# Reading an antibody interface with an HMA domain

The target is an HMA domain-containing protein from Nocardioidaceae: MSVQFEVRIDGMTCNRCVESVTNALGDLDGVHGVEVDLNPGAVSSARVTADQQLEPRVLRSTLAKAGFSIAREP

The starting binder is an antibody Fv: VH: QITLKESGPTLVKPTQTLTLTCTFSGFDLNGFWIDLSWIRQPPGKALEWLALISSLGSQFNNPSLKSRLTVTKDTSKNQVVLTMTNMDPVDTATYYCARSDLGFAFDYWGQGTLVTVSS VL: DIQMTQSPSSLSTSVGDRVTITCRASQGIINMFAWYQQKPGKAPKLLIYEASNLESGVASRFSGSGSGTDFTFTISSLQPEDVATYFCQQDDGFSDTFGQGTKLEIK

Structure prediction before any mutation:
């Protein structure tokens, strides 16, 4: 059984950002799918399908290395 | 209203184990991006991060102290507990618990509790 | 292991003056960089997060800038209530490190 969770992302402006986020999150151990919902000028999101919930600090560091930050909850 | 408060002994003898409890309210420690850290400050000196417990229950420790530290949580009691073994007079400090929202650093702190390690 | 060199260690200046405090990291910082104010007998208070973002409820005279290894904290016009020790902090994703602090006083 896999789990699905959402990550809210700041700083996504274009389709190359989608590719970068998809590749960064998709390369994490146990991740099987990443679906990005691009919202330029606002908060975007990624739905991640994985074997288990990943540690928040791992997700934050992975996105930071790709140039993106986790968005603050509204 | 978010609050954190440290409790435990204020005087500990060398070699004893220190146990401190952080009691919190106004937030859910299981909130995905929320960590709770223990941080200490010797009198007149810099802050030193000790350890945290993540929303998933994972422990991250200051590498220089990792063999001495255990952090556990009891979400039914809104508590996080620090255990620090083999106390020494150099461990005399004010001990804080602090909330970390990963997008906002340490945004809420307890008032701190002074722990003196002396014979 | 990321080391933080904060300067100056102490600073004495006049009300209304511009204050600048710096932190230099031994490695590039990409996750979290923050600035805190600590008054005697009190817990630290978060002022700046993500290097340049002002925390809610913090006065606009405080600001931060920088990236990579060099970070700057500024008070545009020093007020009497700003007497405190100021600390920088980084988060490398796995552990946190604080700078040694800058004690700010008024002449």
């Amino acid at each position: 059984m896999s789990v699905q969770f959402e990550v809210r992302i700041d700083g996504m402006t274009c389709n190359r950002c989608v590719e970068s986020v998809t590749n960064a999150l998709g390369d994490l151990d146990g991740v099987h799918g990443v679906e990005v919902d691009l919202n330029p000028g606002a908060v975007s999101s990624a739905r991640v399908t994985a074997d288990q919930q990943l540690e928040p600090r791992v997700l934050r560091s992975t996105l930071a290395k790709a140039g993106f930050s986790i968005a603050r909850e509204p | 209203q978010i609050t954190l408060k440290e409790s435990g002994p204020t005087l500990v003898k060398p070699t004893q184990t220190l146990t401190l409890t952080c009691t919190f309210s106004g937030f859910d420690l299981n909130g995905f991006w929320i960590d709770l850290s223990w941080i200490r400050q010797p009198p007149g000196k810099a802050l030193e991060w000790l350890a945290l417990i993540s929303s998933l229950g994972s422990q991250f420790n200051n590498p220089s102290l990792k063999s001495r530290l255990t952090v556990t949580k009891d979400t039914s009691k809104n508590q996080v507990v620090l255990t620090m073994t083999n106390m020494d007079p150099v461990d005399t400090a004010t001990y804080y618990c602090a909330r970390s929202d990963l997008g906002f650093a340490f945004d809420y702190w307890g008032q701190g509790t002074l722990v003196t390690v002396s014979s | 292991d990321i080391q933080m060199t904060q300067s100056p260690s102490s600073l004495s200046t006049s009300v209304g003056d511009r204050v600048t405090i710096t932190c230099r990291a031994s490695q590039g910082i990409i996750n979290m960089f923050a600035w805190y104010q600590q008054k005697p007998g009190k817990a630290p208070k978060l002022l700046i997060y993500e290097a340049s973002n002002l925390e809610s409820g913090v006065a606009s005279r405080f600001s931060g800038s920088g990236s990579g290894t060099d970070f700057t904290f500024t008070i545009s016009s020093l007020q009497p209530e700003d007497v405190a020790t100021y600390f920088c902090q980084q988060d490398d994703g796995f552990s946190d490190t604080f700078g040694q602090g800058t004690k700010l006083e008024i002449k």

Binder residues carry the label VH or VL, and unlabelled residues belong to the target. Numbering runs sequentially along each chain and follows no antibody scheme. All structures and outcomes here are computed, not measured, and real binding may differ.

The site centres on a target helix bearing Arg57 and Arg60, flanked by loops that present Glu55 and Arg72. Val7, Pro56, Leu59 and Ile70 form a hydrophobic patch. Each trial makes substitutions in the incumbent, the best design so far, and is judged against it.

## The hydrophobic patch and its surroundings

Following VH L56K + VL N31G, the binder is predicted to bind far less tightly than the starting design. Originally, VH Leu56 in CDR-H2 rests against Gln53, Glu55 and Pro56, while VL Asn31 in CDR-L1 hydrogen-bonds to Ser61. The variant has no reliable modelled placement. Lysine may be a poor stand-in for leucine's packing, and glycine has no side chain for the hydrogen bond, so either could be responsible.

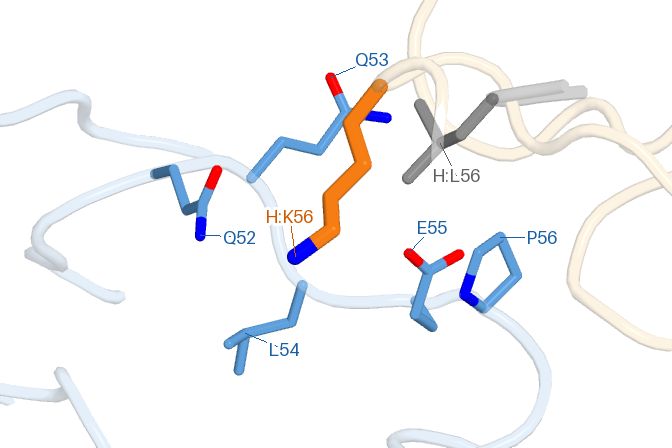
VH L56K near target Gln53, Glu55 and Pro56, with the old side chain gray, the new one orange and target residues blue. These views use one predicted model apiece and draw its polar contacts as dashes; a bond that most other predictions lack is treated as absent in the text.

Carrying VH W33Y + VH L56Q + VH L102E, the design is probably a weaker binder than the incumbent. VH Trp33 in CDR-H1 spans the hydrophobic patch, whereas tyrosine reaches only Pro56 and Ile70. VH Gln56 loses Gln53. In CDR-H3, VH Glu102 trades packing along the helix for salt bridges to Arg60 and Arg72, and the binder shifts. The new charge pairs apparently fail to repay the lost packing.

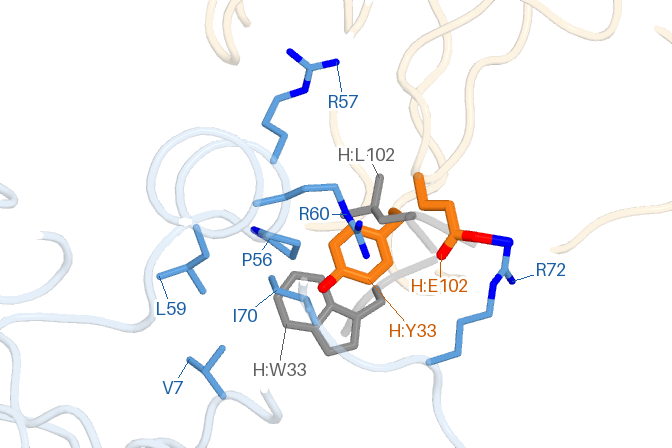
VH W33Y + VH L102E with target Val7, Pro56, Leu59, Arg60, Ile70 and Arg72.

With VH F104I + VL M32L installed, the binder is expected to prove superior, and it becomes the incumbent. VH Ile104 in CDR-H3 lies against Arg72, as phenylalanine did. In CDR-L1, VL Met32 only grazes Arg60, while leucine settles against both Arg60 and Ala64. A closer fit of the branched side chain to the helix is a plausible cause, although neither substitution is tested alone.

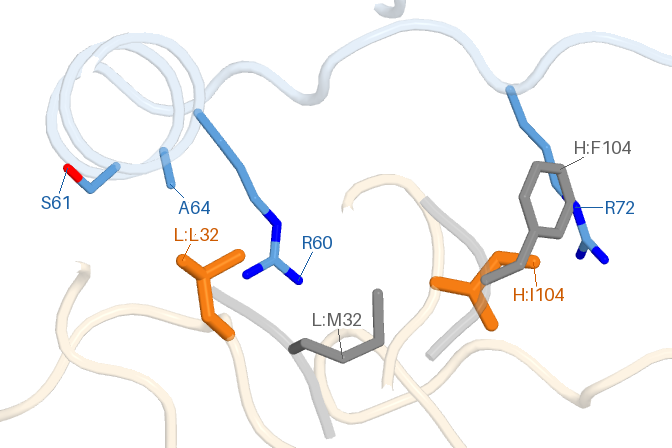
VL M32L + VH F104I with target Arg60, Ser61, Ala64 and Arg72.

## Around Glu55 and the arginines

Following VH D35K + VL D91E, predicted binding is much weaker. In the incumbent, VH Asp35 in CDR-H1 forms a salt bridge with Arg57, and VL Asp91 in CDR-L3 pairs with both Arg57 and Arg60. No dependable complex emerges for the variant. Putting lysine beside an arginine likely turns attraction into repulsion, and the longer acid may add to the trouble.

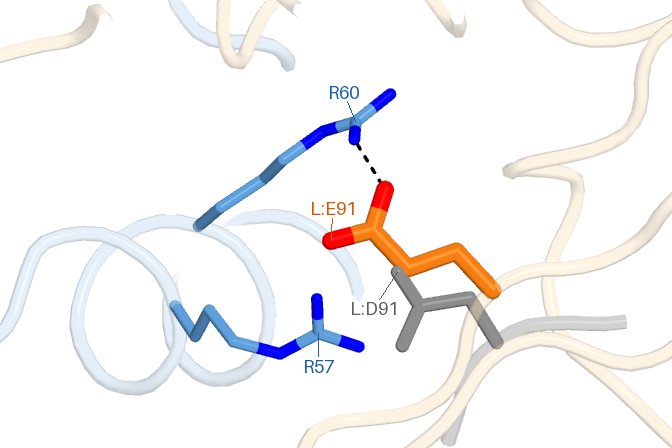
VL D91E beside target Arg57 and Arg60.

Carrying VH S54P + VH L56V, the design is expected to be a far weaker binder. These CDR-H2 positions normally supply a hydrogen bond from VH Ser54 to Glu55 and the leucine's packing beside it. The new arrangement is too uncertain to read. Proline lacks a hydrogen-bond donor and restricts the backbone, while valine has less reach than leucine, and either might unseat the loop.

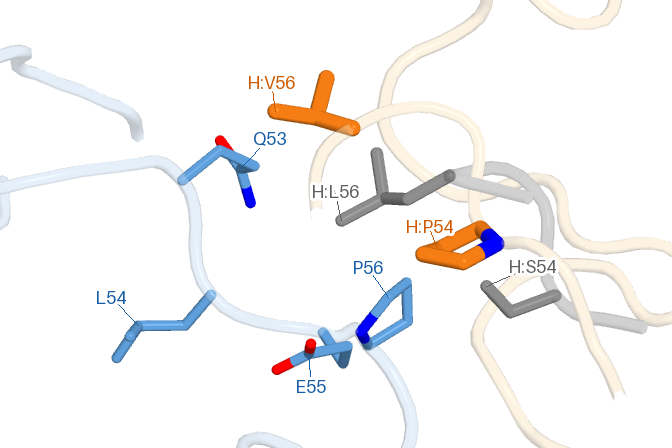
VH S54P + VH L56V beside target Gln53, Leu54, Glu55 and Pro56.

With VL Y49R + VL S95D installed, the binder is predicted to be inferior. The framework residue VL Tyr49 hydrogen-bonds to Arg72, and its replacement brings two positive charges together. VL position 95 in CDR-L3 only brushes Arg57 as either residue. VH Leu102 also moves its packing from the helix to Ile70 and Arg72. Repulsion in place of a hydrogen bond is the simplest reading.

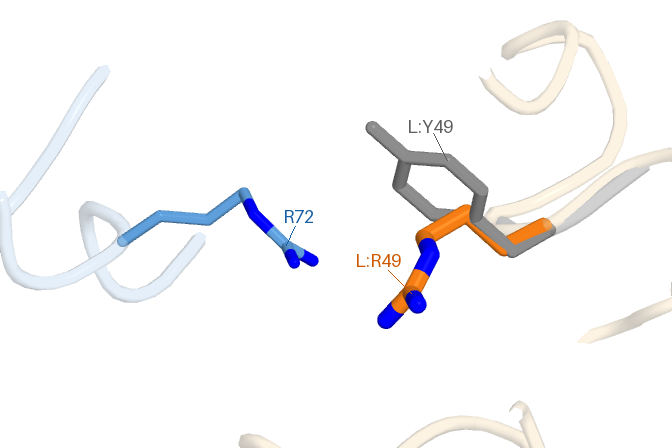
VL Y49R beside target Arg72.

## CDR-H3 and CDR-L3 along the helix

Following VH S54N + VH S100E + VH G103P, the binder is predicted to bind more tightly, and all three substitutions are carried forward. VH Asn54 preserves the hydrogen bond to Glu55. In CDR-H3, VH Ser100 has no consistent partner, but glutamate reaches Arg57 and Arg60 with salt bridges. VH Pro103 lies against Ile70, Ala71 and Arg72, where glycine scarcely met Ile70. Added charge pairing and ring packing may both contribute, despite some lost CDR-H2 packing.

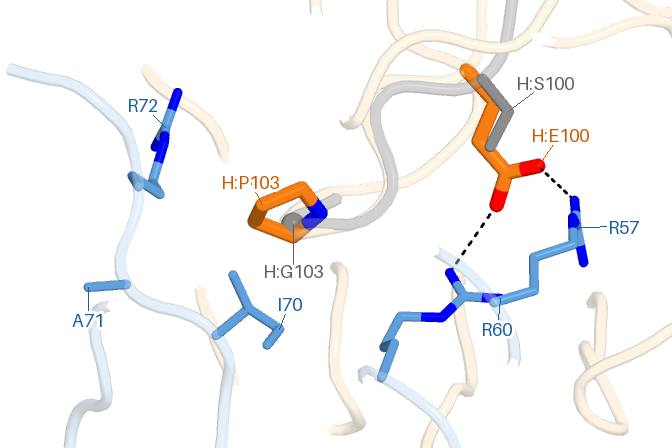
VH S100E + VH G103P with target Arg57, Arg60, Ile70, Ala71 and Arg72.

Carrying VH E100D + VL F94D, the design has about the same predicted affinity, so the incumbent stays. The shorter VH Asp100 keeps the salt bridge to Arg57 but loses Arg60. In CDR-L3, VL Phe94 gives up its packing with Val58, and the aspartate hardly engages Arg57. Unless the effects offset each other, both lost contacts seem dispensable.

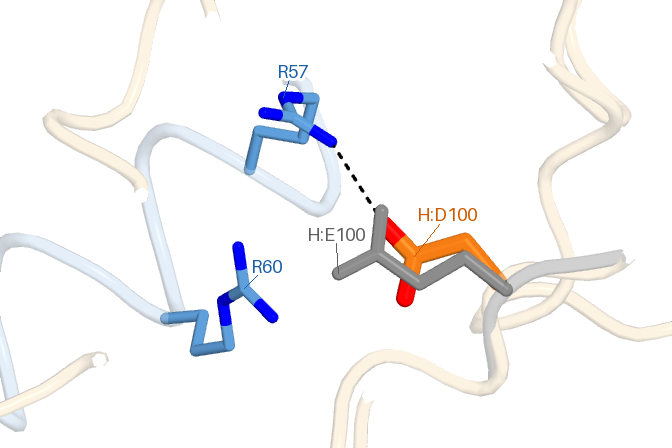
VH E100D beside target Arg57 and Arg60.

With VH I104L + VL D91S installed, the binder is expected to be markedly inferior. VH Leu104 still meets Arg72, but VL Ser91 cannot replace the aspartate's salt bridges to Arg57 and Arg60. Hydrogen bonds from VH Leu102, VL Tyr49 and VL Gly93 to the target's arginines also disappear. The missing negative charge is the likelier cause, perhaps because it helps position those flexible side chains.

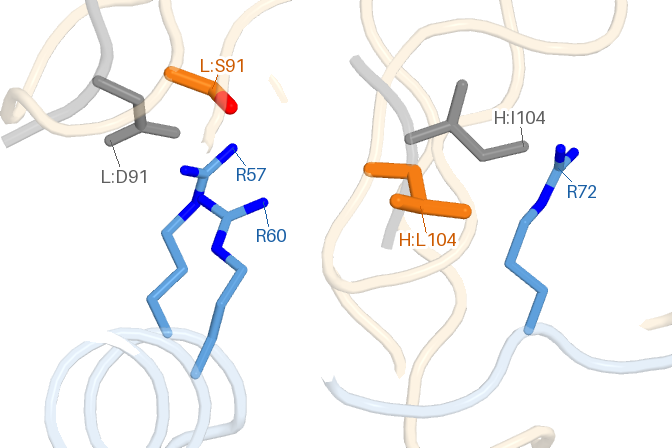
VL D91S + VH I104L with target Arg57, Arg60 and Arg72.

## CDR-H2 and the VL surface

Following VH S58N + VL D92Y, modelled binding is tighter, and this design becomes the incumbent. VH Asn58 in CDR-H2 hydrogen-bonds to Glu55, as serine did. VL Tyr92 in CDR-L3 skims Ser61 and Lys65, where aspartate had no lasting contact. Elsewhere, VH Leu56 regains Gln53, VL Leu32 gains Ser61 and VH Pro103 gains a backbone hydrogen bond to Arg60, while VH Glu100 loses its bridge to Arg60 and some helix packing goes. These mixed changes do not clearly explain the gain.

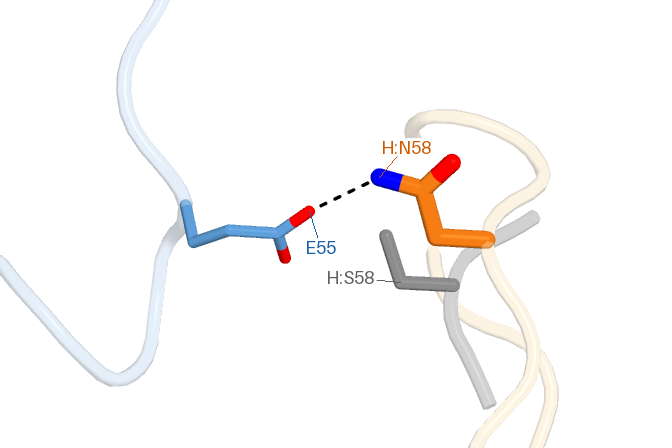
VH S58N beside target Glu55.

Carrying VL Y49Q + VL D91E, the design is predicted to be a weaker binder. VL Tyr49 offers Arg72 both a hydrogen bond and a ring to lie against, and glutamine maintains neither. VL Glu91 retains the salt bridge to Arg60 but loses the backbone hydrogen bond. Since charge is unchanged, side-chain shape appears to matter at one or both positions.

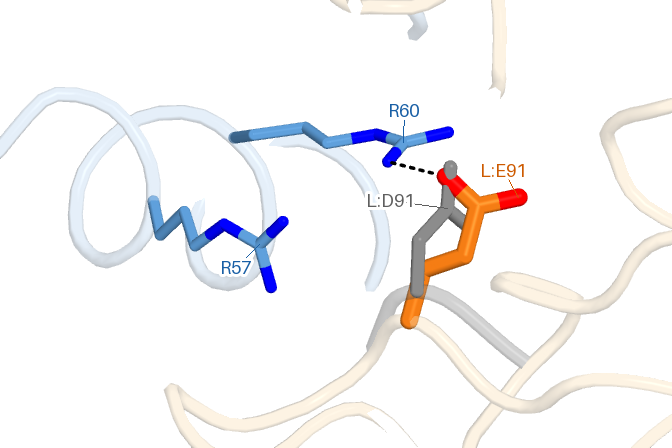
VL D91E with target Arg57 and Arg60.

With VH N54L + VL F94Y installed, the binder is expected to prove far inferior. VH Leu54 cannot make asparagine's hydrogen bond to Glu55, and nearby VH Leu56 loses Glu55 and Pro56. VL Tyr94 adds its own hydrogen bond to Glu55 and stays against Arg57, but drops phenylalanine's packing with Glu55 and Val58. A bond supplied from VL apparently cannot make up for a loosened CDR-H2.

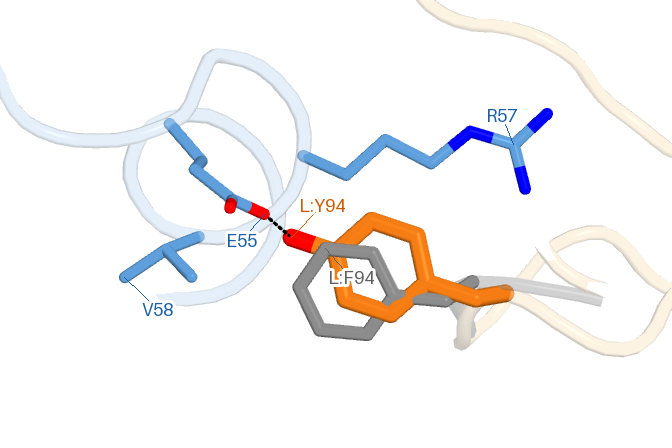
VL F94Y beside target Glu55, Arg57 and Val58.

Following VH L52E + VL I30F + VL Y49E, computed binding is far weaker. VH Glu52 in CDR-H2 turns a marginal contact with Arg57 into packing and a salt bridge, and VL Glu49 replaces tyrosine's interactions with a bridge to Arg72. In CDR-L1, VL Phe30 keeps Lys65 but loses Ala64. The VL Glu50 bridge to Arg60 also goes, along with contacts from VL Leu32 and VL Gly93. Extra charge pairs seem not to compensate for a disturbed fit along the helix.

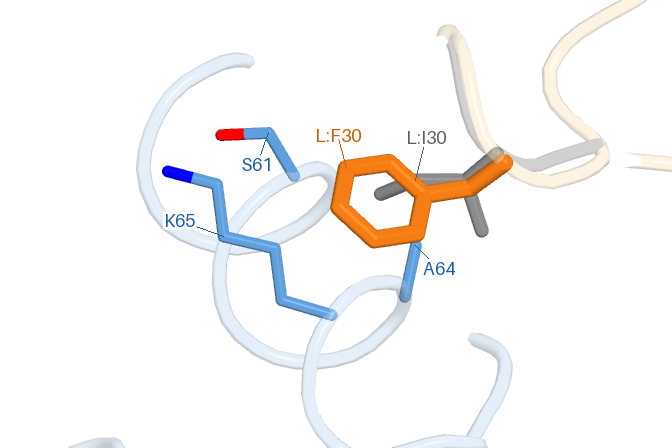
VL I30F beside target Ser61, Ala64 and Lys65.

## The CDR-H3 tip and CDR-H1

Carrying VH L102E + VH P103Y + VL F94H, the design is predicted to be a much weaker binder. VH Glu102 abandons leucine's packing with Arg60 and merely grazes Ile70. VH Tyr103 holds none of proline's contacts with Arg60, Ile70 and Arg72. VL His94 retains only Glu55, and VL Tyr49 loses its hydrogen bond. Disengagement of the CDR-H3 tip probably accounts for much of the decline.

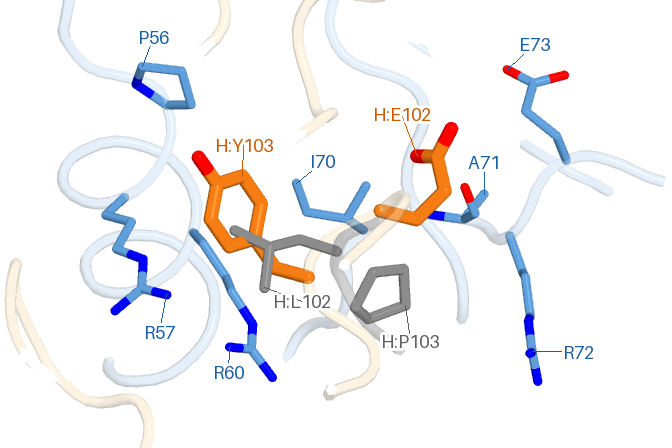
VH L102E + VH P103Y with target Pro56, Arg57, Arg60, Ile70 and Arg72.

With VH F32M + VL G93I installed, the binder is expected to be roughly equivalent, and neither substitution is kept. In CDR-H1, VH Met32 retains Pro56 and exchanges Gln53 and Leu59 for Phe5. VL Ile93 in CDR-L3 swaps glycine's backbone hydrogen bond to Arg57 for packing with Ser61. VH Leu102 gains helix contacts while VL Glu50 loses its salt bridge, so gains and losses may cancel.

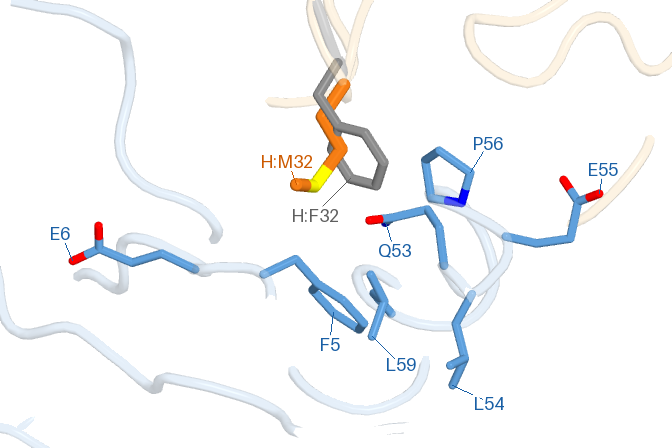
VH F32M with target Phe5, Gln53, Pro56 and Leu59.

Following VH P103S + VL D96E, the binder is predicted to bind about as tightly as the incumbent, which stays. VH Ser103 still sits against Ile70 and Arg72, and the backbone hydrogen bond to Arg60 passes to VH Leu102. VL Glu96 in CDR-L3 preserves aspartate's salt bridge to Arg57. A small residue at the first position and either acid at the second appear sufficient.

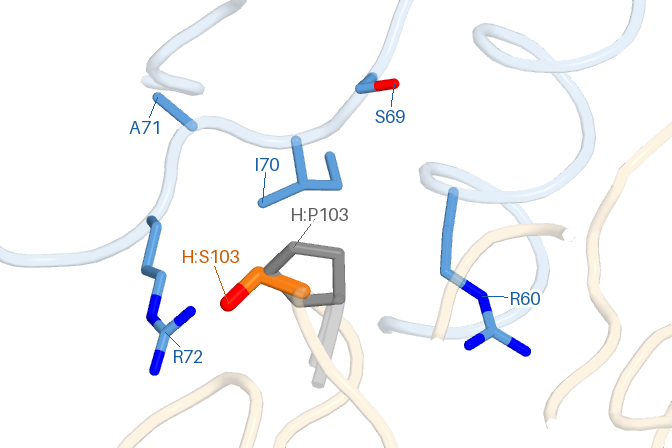
VH P103S beside target Arg60, Ile70, Ala71 and Arg72.

Carrying VH W33K + VH P103D, the design is expected to be a far weaker binder. The substitutions remove the tryptophan covering the hydrophobic patch and the proline against Ile70 and Arg72. The variant cannot be placed with confidence, so its contacts are unknown. Both changes put charge near nonpolar surface, where shedding water is likely to be costly.

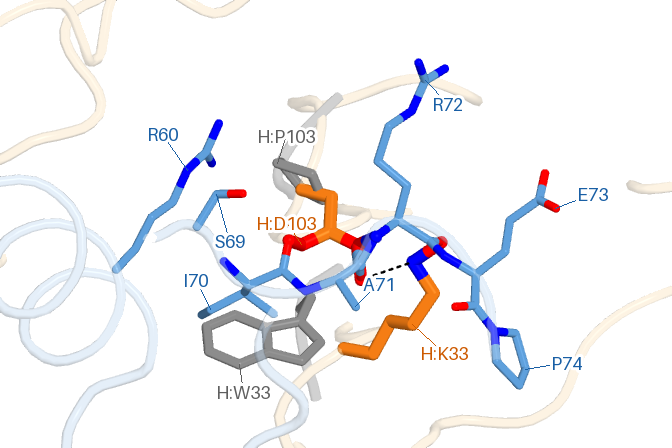
VH W33K + VH P103D with target Arg60, Ile70, Arg72 and Glu73.

With VH F60N + VH P103F installed, the binder is predicted to be inferior. VH Asn60 in CDR-H2 loses an already faint contact with Glu55. VH Phe103 covers Ile70, Ala71 and Arg72 but lacks proline's backbone hydrogen bond to Arg60. Although neighbouring CDR-H3 residues gain contacts, VH Trp33 loses Val7, VH Asn54 its bond to Glu55 and VH Leu56 its packing with Pro56. The bulky ring may fit at the expense of the other VH loops.

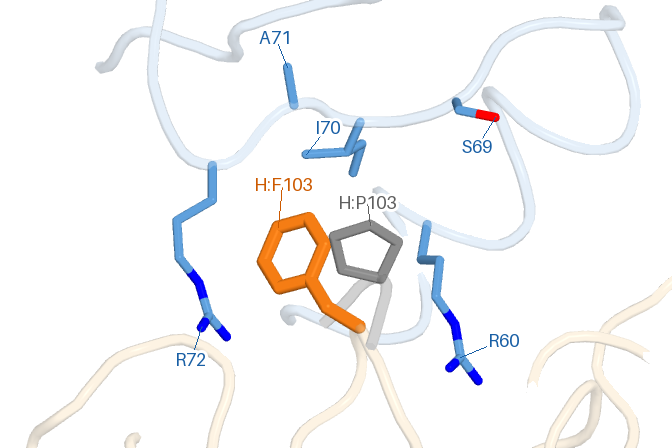
VH P103F beside target Arg60, Ile70, Ala71 and Arg72.

## The interface as a whole

The best design carries VH S54N + S58N + S100E + G103P + F104I and VL M32L + D92Y, and is predicted to bind far better than the start: VH: QITLKESGPTLVKPTQTLTLTCTFSGFDLNGFWIDLSWIRQPPGKALEWLALINSLGNQFNNPSLKSRLTVTKDTSKNQVVLTMTNMDPVDTATYYCAREDLPIAFDYWGQGTLVTVSS VL: DIQMTQSPSSLSTSVGDRVTITCRASQGIINLFAWYQQKPGKAPKLLIYEASNLESGVASRFSGSGSGTDFTFTISSLQPEDVATYFCQQDYGFSDTFGQGTKLEIK

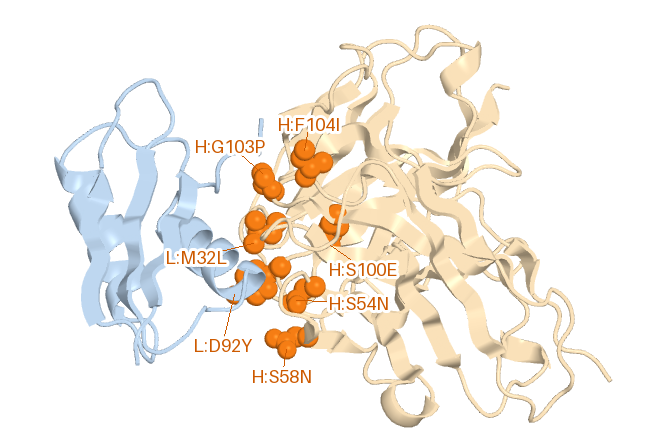
The final complex, with the target pale blue, the binder pale orange and side chains that differ from the start as orange spheres.

The predictions favor well-placed acids around the helix arginines: VH Asp35, VH Glu100 and VL Asp96 for Arg57, and VL Glu50 and VL Asp91 for Arg60. Either acid seems acceptable at VH 100 and VL 96, while VL 91 appears to prefer aspartate. Arg72 is served by VL Tyr49, VL Glu55 and VH Ile104, and target Glu55 by small hydrogen-bond donors at VH 54 and VH 58.

They also favor nonpolar packing, with VH Trp33 over the patch, VH Leu56 beside it, and VH Leu102, VL Ile30 and VL Leu32 along the helix. VH 103 suits a compact residue such as proline or serine.

Because substitutions come in groups, these preferences are inferences. On that basis, the predictions argue against positive charges facing the arginines, charged replacements at the packing positions, aromatic bulk at VH 103, and salt bridges gained by sacrificing an existing fit.